The target was an LRAT domain-containing protein from Lymnaeoidea.

Target sequence: MAASPVKKSDSTSSARIKARNNYVMRFLKPGDLVRFDRHLYDHWAVYIGDSKVVHITKEKPMDKSCGKICVDDLMSVAGKSKVYIANERDFRYTPRSPEKIVQKAKMCVGSVSYNLLSRNCEHFANYCRYGQRVSEQILFLGSPAKELRDRSLHSDSLFDE

Starting minibinder sequence: EDDFRRWYRRMQERIDRLIDEYLDRRAGGGDDDDDDDLEELEALVEALYAAIPRFPRYMNRLRR

Folding the sequences together gives this model.
């Protein structure tokens, strides 16, 4: 009703949000979509179990138009953002089986997403869960086959910031 | 369709407030004097999460 209180102390609010996000994670199943509330926009990911998500993230910190699909720790991606279970399109689309959702997300790891606009992360996550119709326009403009590269070292050694 | 996504997000926000209340009672302000209330609150959260994936599609058709 009234405007929300201003943030008081990031450390105190972060601890509460972290506790809340840990509680929410108890209800996540592999294949669920996850939404991170960044206030000005939403970030989306696919939960793949073991506190990990697959999502589009920036390959370079300053490059807004190019992203890479990575596996990251859910709580690290959340940071100070609230986490929500976001299977919002279940009302219209039948989700793939959880195993297929996770498999699709994992198969895309390492791909570079370009020629996509804002909401690339949302479209990617929804493609993984629901398949072709929801996501045709975002994924097949940049075929995953032409972006297939082995970057296993990159996820192991460099990008846990 | 947009109505269902808004409804879905409102339900998530409602669950979030219940979780917040649960954590407040458990961690800081909770004097442990109403353990039954805490159990009921946790059970409600669990029930709502279990129901959400099944109901949005049904609710969309019923609301139209």
């Amino acid at each position: 009703m009234a405007a929300s209180p201003v943030k008081k102390s990031d450390s105190t609010s972060s601890a509460r949000i972290k506790a809340r996000n840990n509680y929410v994670m108890r209800f996540l199943k592999p294949g669920d979509l996850v939404r991170f509330d960044r206030h000005l926009y939403d970030h989306w990911a696919v939960y793949i179990g073991d506190s990990k998500v697959v999502h589009i993230t920036k390959e370079k910190p300053m490059d807004k138009s190019c992203g890479k699909i990575c596996v990251d720790d859910l709580m690290s991606v959340a940071g100070k953002s609230k986490v929500y279970i976001a299977n919002e399109r279940d009302f219209r689309y039948t989700p793939r089986s959880p195993e297929k959702i996770v498999q699709k997300a994992k198969m895309c790891v390492g791909s570079v997403s370009y020629n996509l606009l804002s909401r690339n992360c949302e479209h990617f996550a929804n493609y993984c869960r629901y398949g072709q119709r929801v996501s045709e326009q975002i994924l097949f403009l940049g075929s995953p086959a032409k972006e297939l590269r082995d970057r296993s070292l990159h996820s192991d050694s460099l990008f846990d910031e | 369709e947009d109505d269902f996504r808004r409804w879905y997000r409102r339900m998530q926000e409602r669950i979030d407030r219940l979780i917040d209340e649960y954590l407040d009672r458990r961690a800081g302000g909770g004097d442990d004097d109403d353990d039954d209330d805490l159990e009921e609150l946790e059970a409600l959260v669990e029930a709502l999460y279990a129901a959400i994936p099944r109901f949005p599609r049904y609710m969309n058709r019923l609301r139209r």

Nothing was measured; all structures and outcomes described here were computed predictions.

## Variant 1: R5Y and E13M

Binder Arg5 formed salt bridges with target Glu88 and Glu122, while binder Glu13 grazed target Tyr84. Following R5Y and E13M, predicted affinity was maintained, and the starting design remained the running best. Tyr5 only brushed the target, Met13 made no lasting contact, and binder Arg9 lost its salt bridges. New packing by binder Phe4 and Phe55 may have compensated.

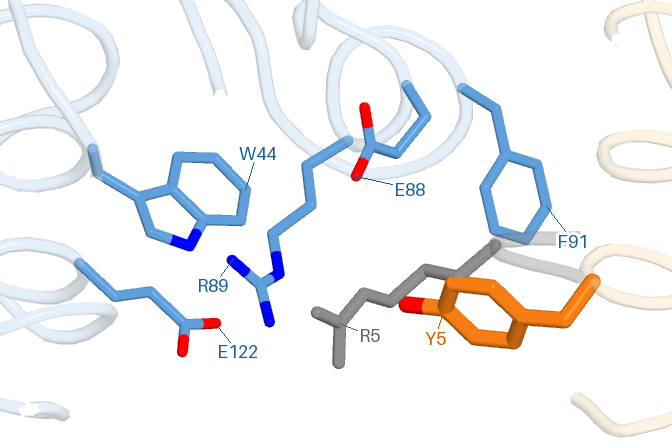
R5Y, with the old side chain gray, the new one orange, and target residues including Glu88, Arg89 and Glu122 blue. Here and below, any dashes link polar atoms that lie close in one sampled model; the text goes by what most predictions agree on, which may be fewer bonds.

## Variant 2: Y8W and L23Y

Binder Tyr8 lay against target loop residues 86–88, and binder Leu23 against target Ala19 and Arg20. Y8W with L23Y destabilized the modelled complex and was discarded. The binder could not be placed reliably, so crowding by the larger rings was only a possible explanation.

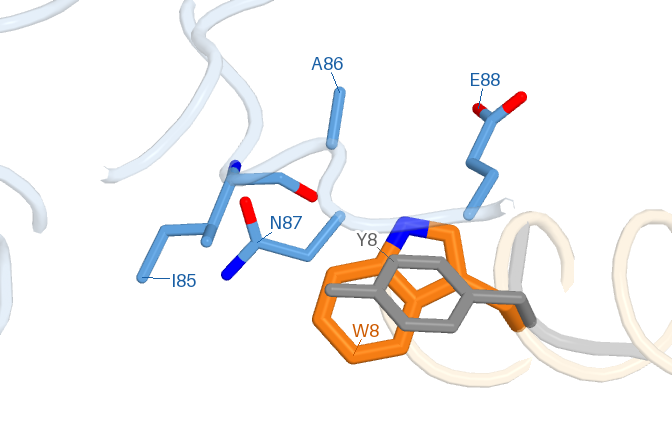
Y8W overlaid on the earlier pose, with target Ile85, Ala86, Asn87 and Glu88.

## Variant 3: R57F and N60V

In the binder's second helix, Arg57 skimmed target Asp90, Phe91 and Thr94, and Asn60 rested on target Phe91. With R57F and N60V, the binder's predicted hold loosened, and neither was kept. The binder shifted and neither new residue made steady contact, suggesting that the added hydrophobic surface went unused.

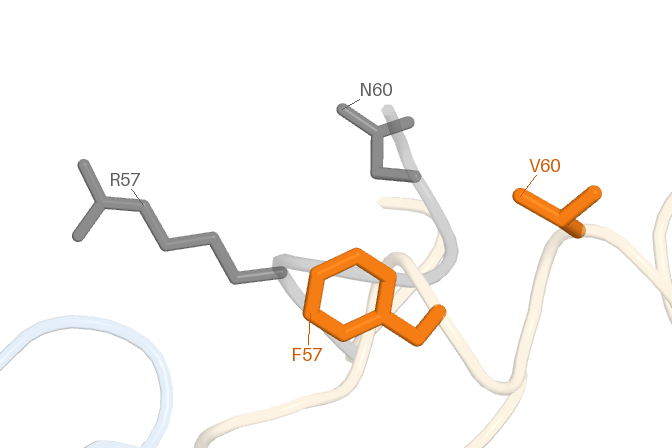
N60V and R57F, with the old binder overlaid on the new pose.

## Variant 4: D16E and E42I

Binder Asp16 formed salt bridges with target Arg20 and Lys82, as binder Glu42 did with target Arg26. D16E and E42I were predicted to make the binder stick less tightly and were dropped. No dependable pose emerged to show whether lengthening one acid or removing the other mattered.

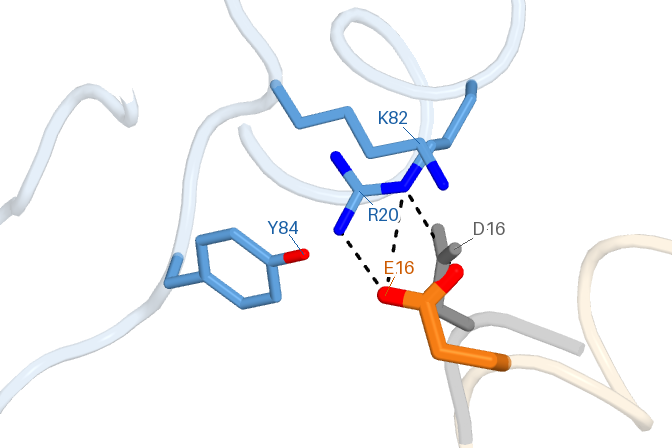
D16E with target Arg20, Lys82 and Tyr84.

## Variant 5: Y8R and E42H

Binder Tyr8 hydrogen-bonded to the backbone of target Asn87, while binder Glu42 paired with target Arg26. Once Y8R and E42H were made, the design was expected to bind better and became the running best.

In a shifted pose, Arg8 formed a salt bridge with target Glu88 despite the nearby positive charge of target Arg35, while binder Arg5 lost its salt bridges. His42 hydrogen-bonded to target Tyr23 and packed against Phe27, an aromatic patch that plausibly suited a polar ring. Either substitution could have driven the gain.

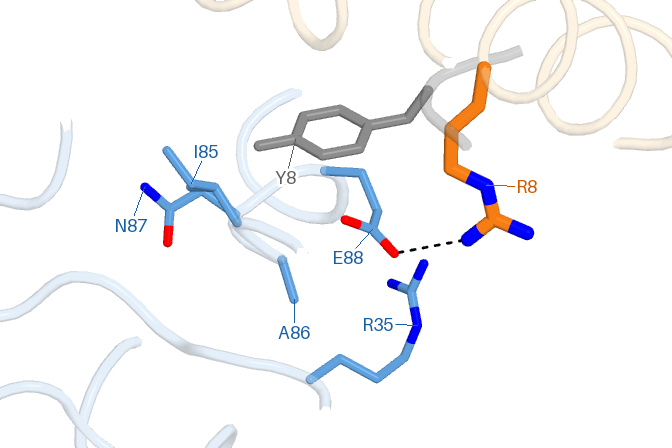
Y8R with target Arg35 and residues 85–88.

## Variant 6: R8F and H42D

R8F and H42D replaced the binder's new partners for target Glu88 and the Tyr23/Phe27 patch. The computed effect on binding was strongly negative, so Arg8 and His42 stayed. The pose moved, and Phe8 touched target Glu88 without pairing with its charge. Asp42 gained a salt bridge to target Arg26, but binder Asp20 lost one to target Arg16, and binder Tyr22 lost contacts. These losses probably outweighed the gains.

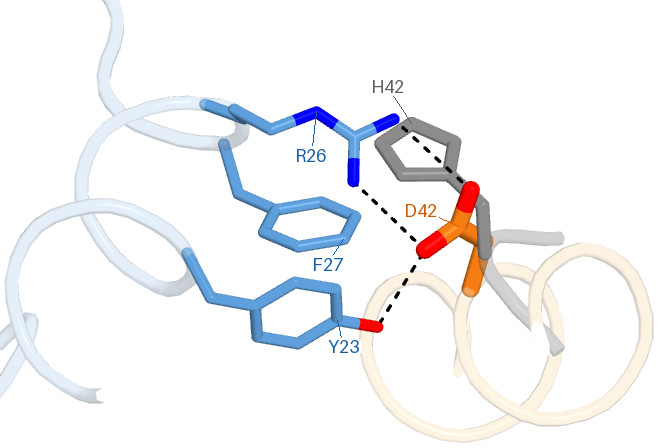
H42D with target Tyr23, Arg26 and Phe27.

## Variant 7: D20E and V45A

Binder Asp20 paired with target Arg16, and binder Val45 contacted target Phe27. Following D20E and V45A, predicted affinity fell sharply relative to the running best, which was retained. Both new residues kept those partners, so the contacts did not explain the drop, although alanine offers less surface to bury.

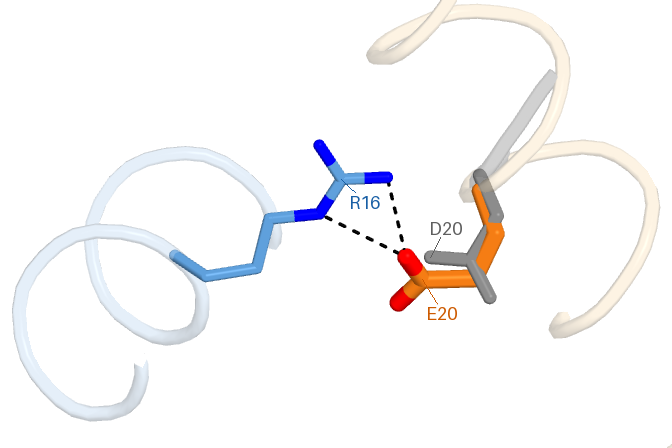
D20E with target Arg16.

## Variant 8: D20G and L23F

Beside the Asp20 salt bridge, binder Leu23 nestled against target Arg16, Ala19 and Arg20. D20G with L23F greatly destabilized the predicted complex and was rejected. The pose was uncertain. Glycine removed a charge and may have weakened the helix, while phenylalanine may have been too bulky.

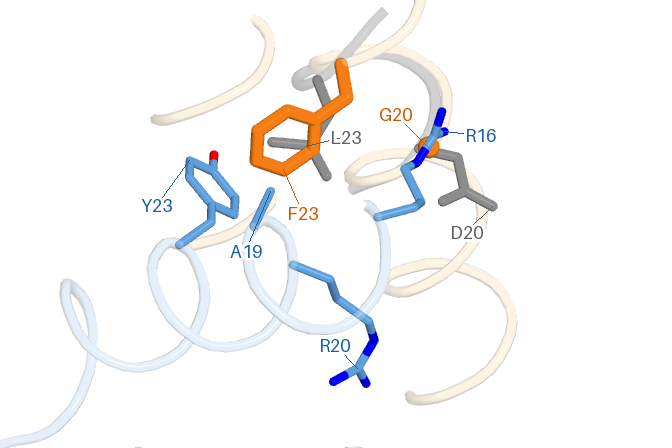
L23F and D20G with target Arg16, Ala19, Arg20 and Tyr23.

## Variant 9: F4Y and P56A

Binder Phe4 touched target Glu88 and Phe91, and binder Pro56 also met Phe91. With F4Y and P56A, the modelled hold tightened, and both joined the running best.

The binder repositioned, with Tyr4 on target Phe91 and Ala56 on target Asp90 and Phe91. Binder Arg8 gained a hydrogen bond to the backbone of target Ile85, and binder Val45 reached target Tyr23. Proline disrupts helical hydrogen bonding, so its removal may have seated the second helix better, but neither substitution was tested alone.

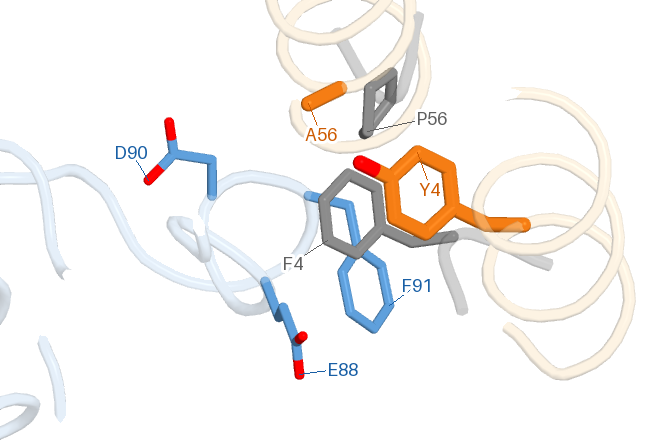
F4Y and P56A with target Glu88, Asp90 and Phe91, the old binder overlaid on the new pose.

## Variant 10: D16Q and L23H

Binder Asp16 and Leu23 both engaged target Arg20, by charge and by packing respectively. D16Q and L23H were predicted to make the binder stick far less tightly and were dropped. No reliable placement was found. Neutralizing the acid and putting a polar ring at a packing site could both have contributed.

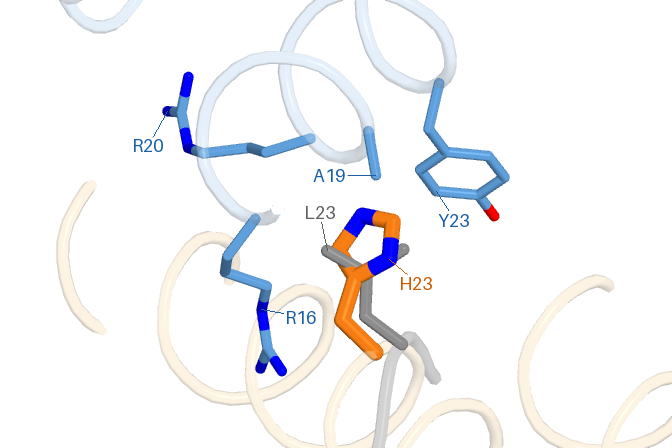
L23H overlaid on the earlier pose, with target Arg16, Ala19, Arg20 and Tyr23.

## Variant 11: A27E and N60R

Binder Ala27 had no steady partner, whereas binder Asn60 hydrogen-bonded to the target backbone at Asp90, Phe91 and Tyr93. With A27E and N60R, the design was expected to bind about equally well, and neither was adopted. Glu27 paired with target Arg16, and Arg60 stretched along target residues 90–94. Binder Arg63 lost its hydrogen bond to target Arg92, possibly offsetting these additions.

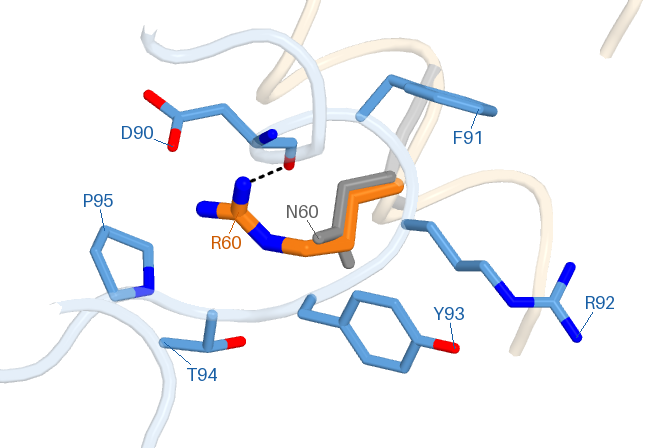
N60R with target residues Asp90 through Pro95.

## Variant 12: E1V and E46F

Binder Glu1 touched target Phe91 and paired with Arg92, while binder Glu46 lay on target Phe27. The computed effect of E1V and E46F was neutral, and the running best stood. Both packing contacts survived without the salt bridge, suggesting that neither acid was essential.

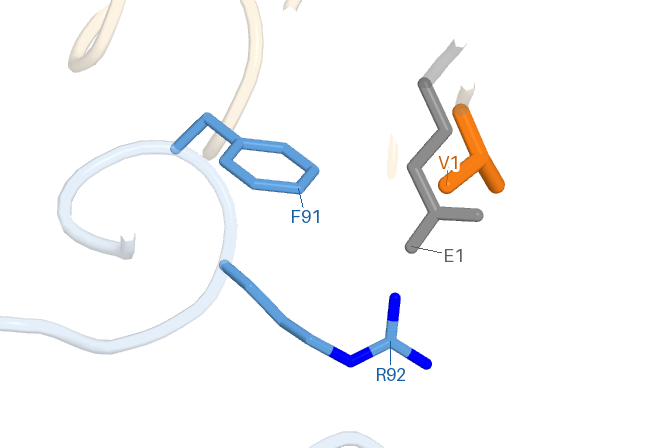
E1V with target Phe91 and Arg92.

## Variant 13: A27E and V45I

Binder Ala27 lacked stable contacts, and binder Val45 sat against target Tyr23 and Phe27. Following A27E and V45I, predicted affinity was maintained, and neither was carried forward. Glu27 again reached target Arg16. Ile45 met the same rings as valine, apparently with little benefit from its extra carbon.

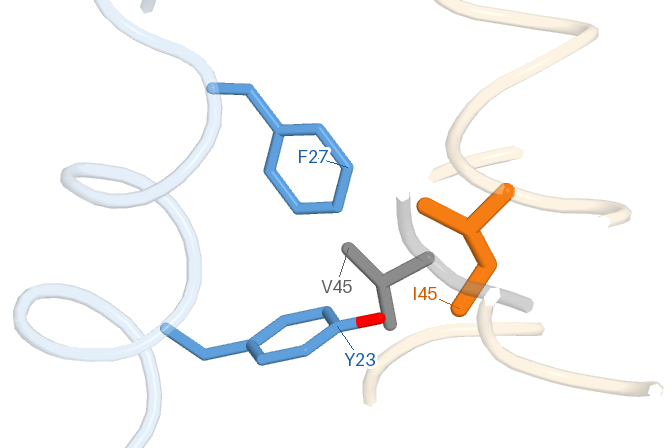
V45I with target Tyr23 and Phe27.

## Variant 14: A27E and M59V

Binder Met59 grazed target Phe91, while binder Ala27 was unengaged. A27E with M59V left the modelled complex about as stable, and the running best was kept. Glu27 paired with target Arg16 and Val59 packed against target Phe91, but binder Asn60 lost its backbone hydrogen bond there, perhaps an even exchange.

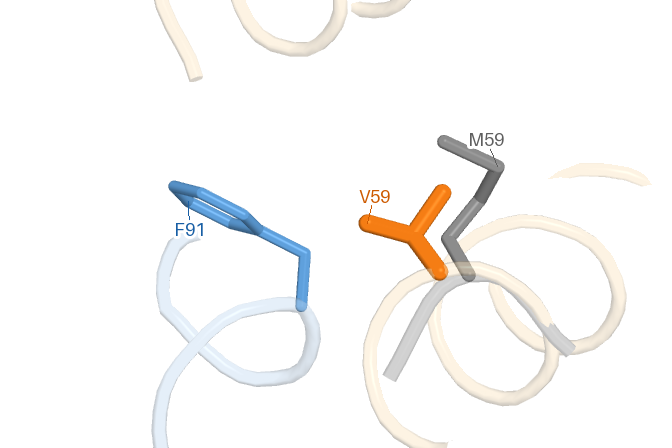
M59V with target Phe91.

## Variant 15: E46R and N60R

Binder Glu46 contacted target Phe27, and binder Asn60 bonded to the target loop around Phe91. With E46R and N60R, the predicted hold was essentially unchanged, and neither was retained. Arg60 again extended to target Thr94. Arg46 still lay on target Phe27, suggesting that this contact depended little on charge.

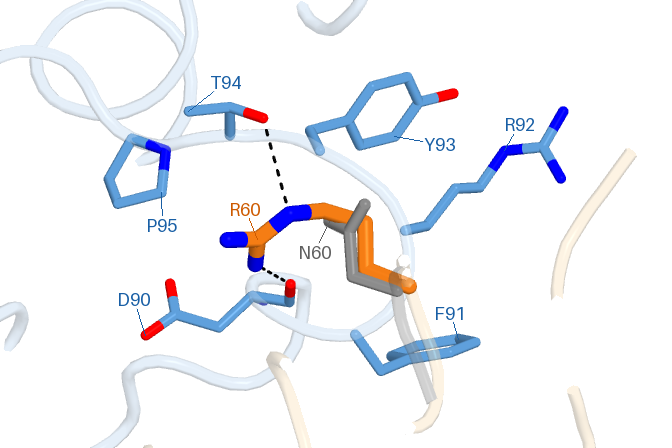
N60R with target residues including Asp90, Phe91 and Thr94.

## Variant 16: A56M and N60K

Binder Ala56 and Asn60 both contacted target Asp90 and Phe91. A56M and N60K were predicted to make the binder stick less tightly and were discarded. Met56 kept alanine's partners, but Lys60 hydrogen-bonded only to target Asp90, and binder Arg63 let go of target Arg92. These side chains may have fitted the loop less well together.

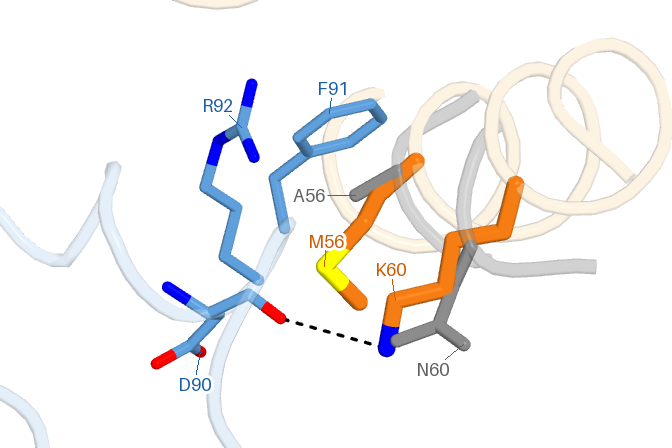
N60K and A56M with target Asp90, Phe91 and Arg92, the old binder overlaid on the new pose.

## Variant 17: D16L and R63H

Binder Asp16 paired with target Arg20, and binder Arg63 hydrogen-bonded to the backbone of target Arg92. The computed effect of D16L and R63H was strongly negative, and both were rejected. The pose was too uncertain to assign contacts, but leucine cannot form a salt bridge, and histidine may have lacked arginine's reach.

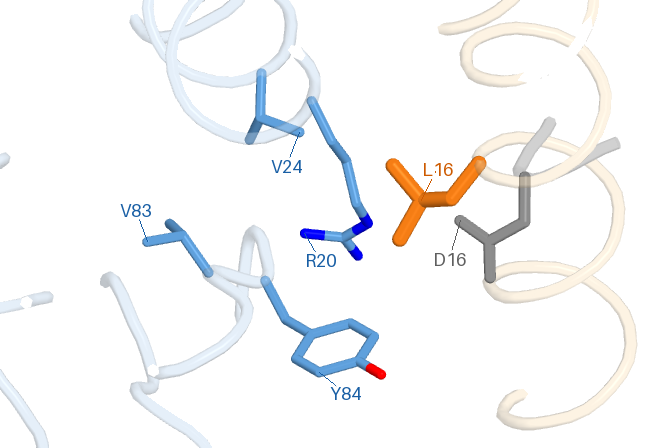
D16L with target Arg20, Val24, Val83 and Tyr84.

## Overall best design

The best design was variant 9, carrying F4Y, Y8R, E42H and P56A. It was predicted to bind far better than the starting design, with a confidently modelled interface.

Final sequence: EDDYRRWRRRMQERIDRLIDEYLDRRAGGGDDDDDDDLEELHALVEALYAAIPRFARYMNRLRR

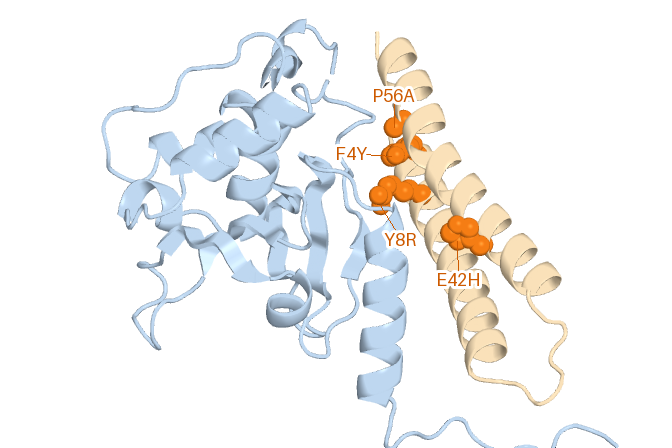
The final complex, with the target pale blue, the binder pale orange, and side chains that differ from the start as orange spheres.

## What the predictions favored

Along the target's basic helix, the predictions favored binder aspartates at 16, 20 and 24 facing target Arg20 and Arg16, with binder Leu23 packed alongside. Target Tyr23 and Phe27 were best served by binder His42 and valine or isoleucine at 45, supported by binder Ile19, Tyr22 and Tyr49.

At the target loop, the favored design paired binder Arg8 with target Glu88 and flanked target Phe91 with an aromatic Tyr4 and a small Ala56. Binder Asn60 and Arg63 supplied hydrogen bonds to the loop backbone, and arginine was tolerated at 60. Binder positions 1, 27, 46 and 59 accepted changes without predicted gain, even when contacts were added.

Because substitutions came in pairs, individual effects remained inferences. The predictions argued against aromatic residues replacing binder Arg8, valine or lysine at 60, and alanine at 45. Most consistently, they disfavored replacing binder Asp16, Asp20 or Leu23, even when aspartate was merely lengthened to glutamate.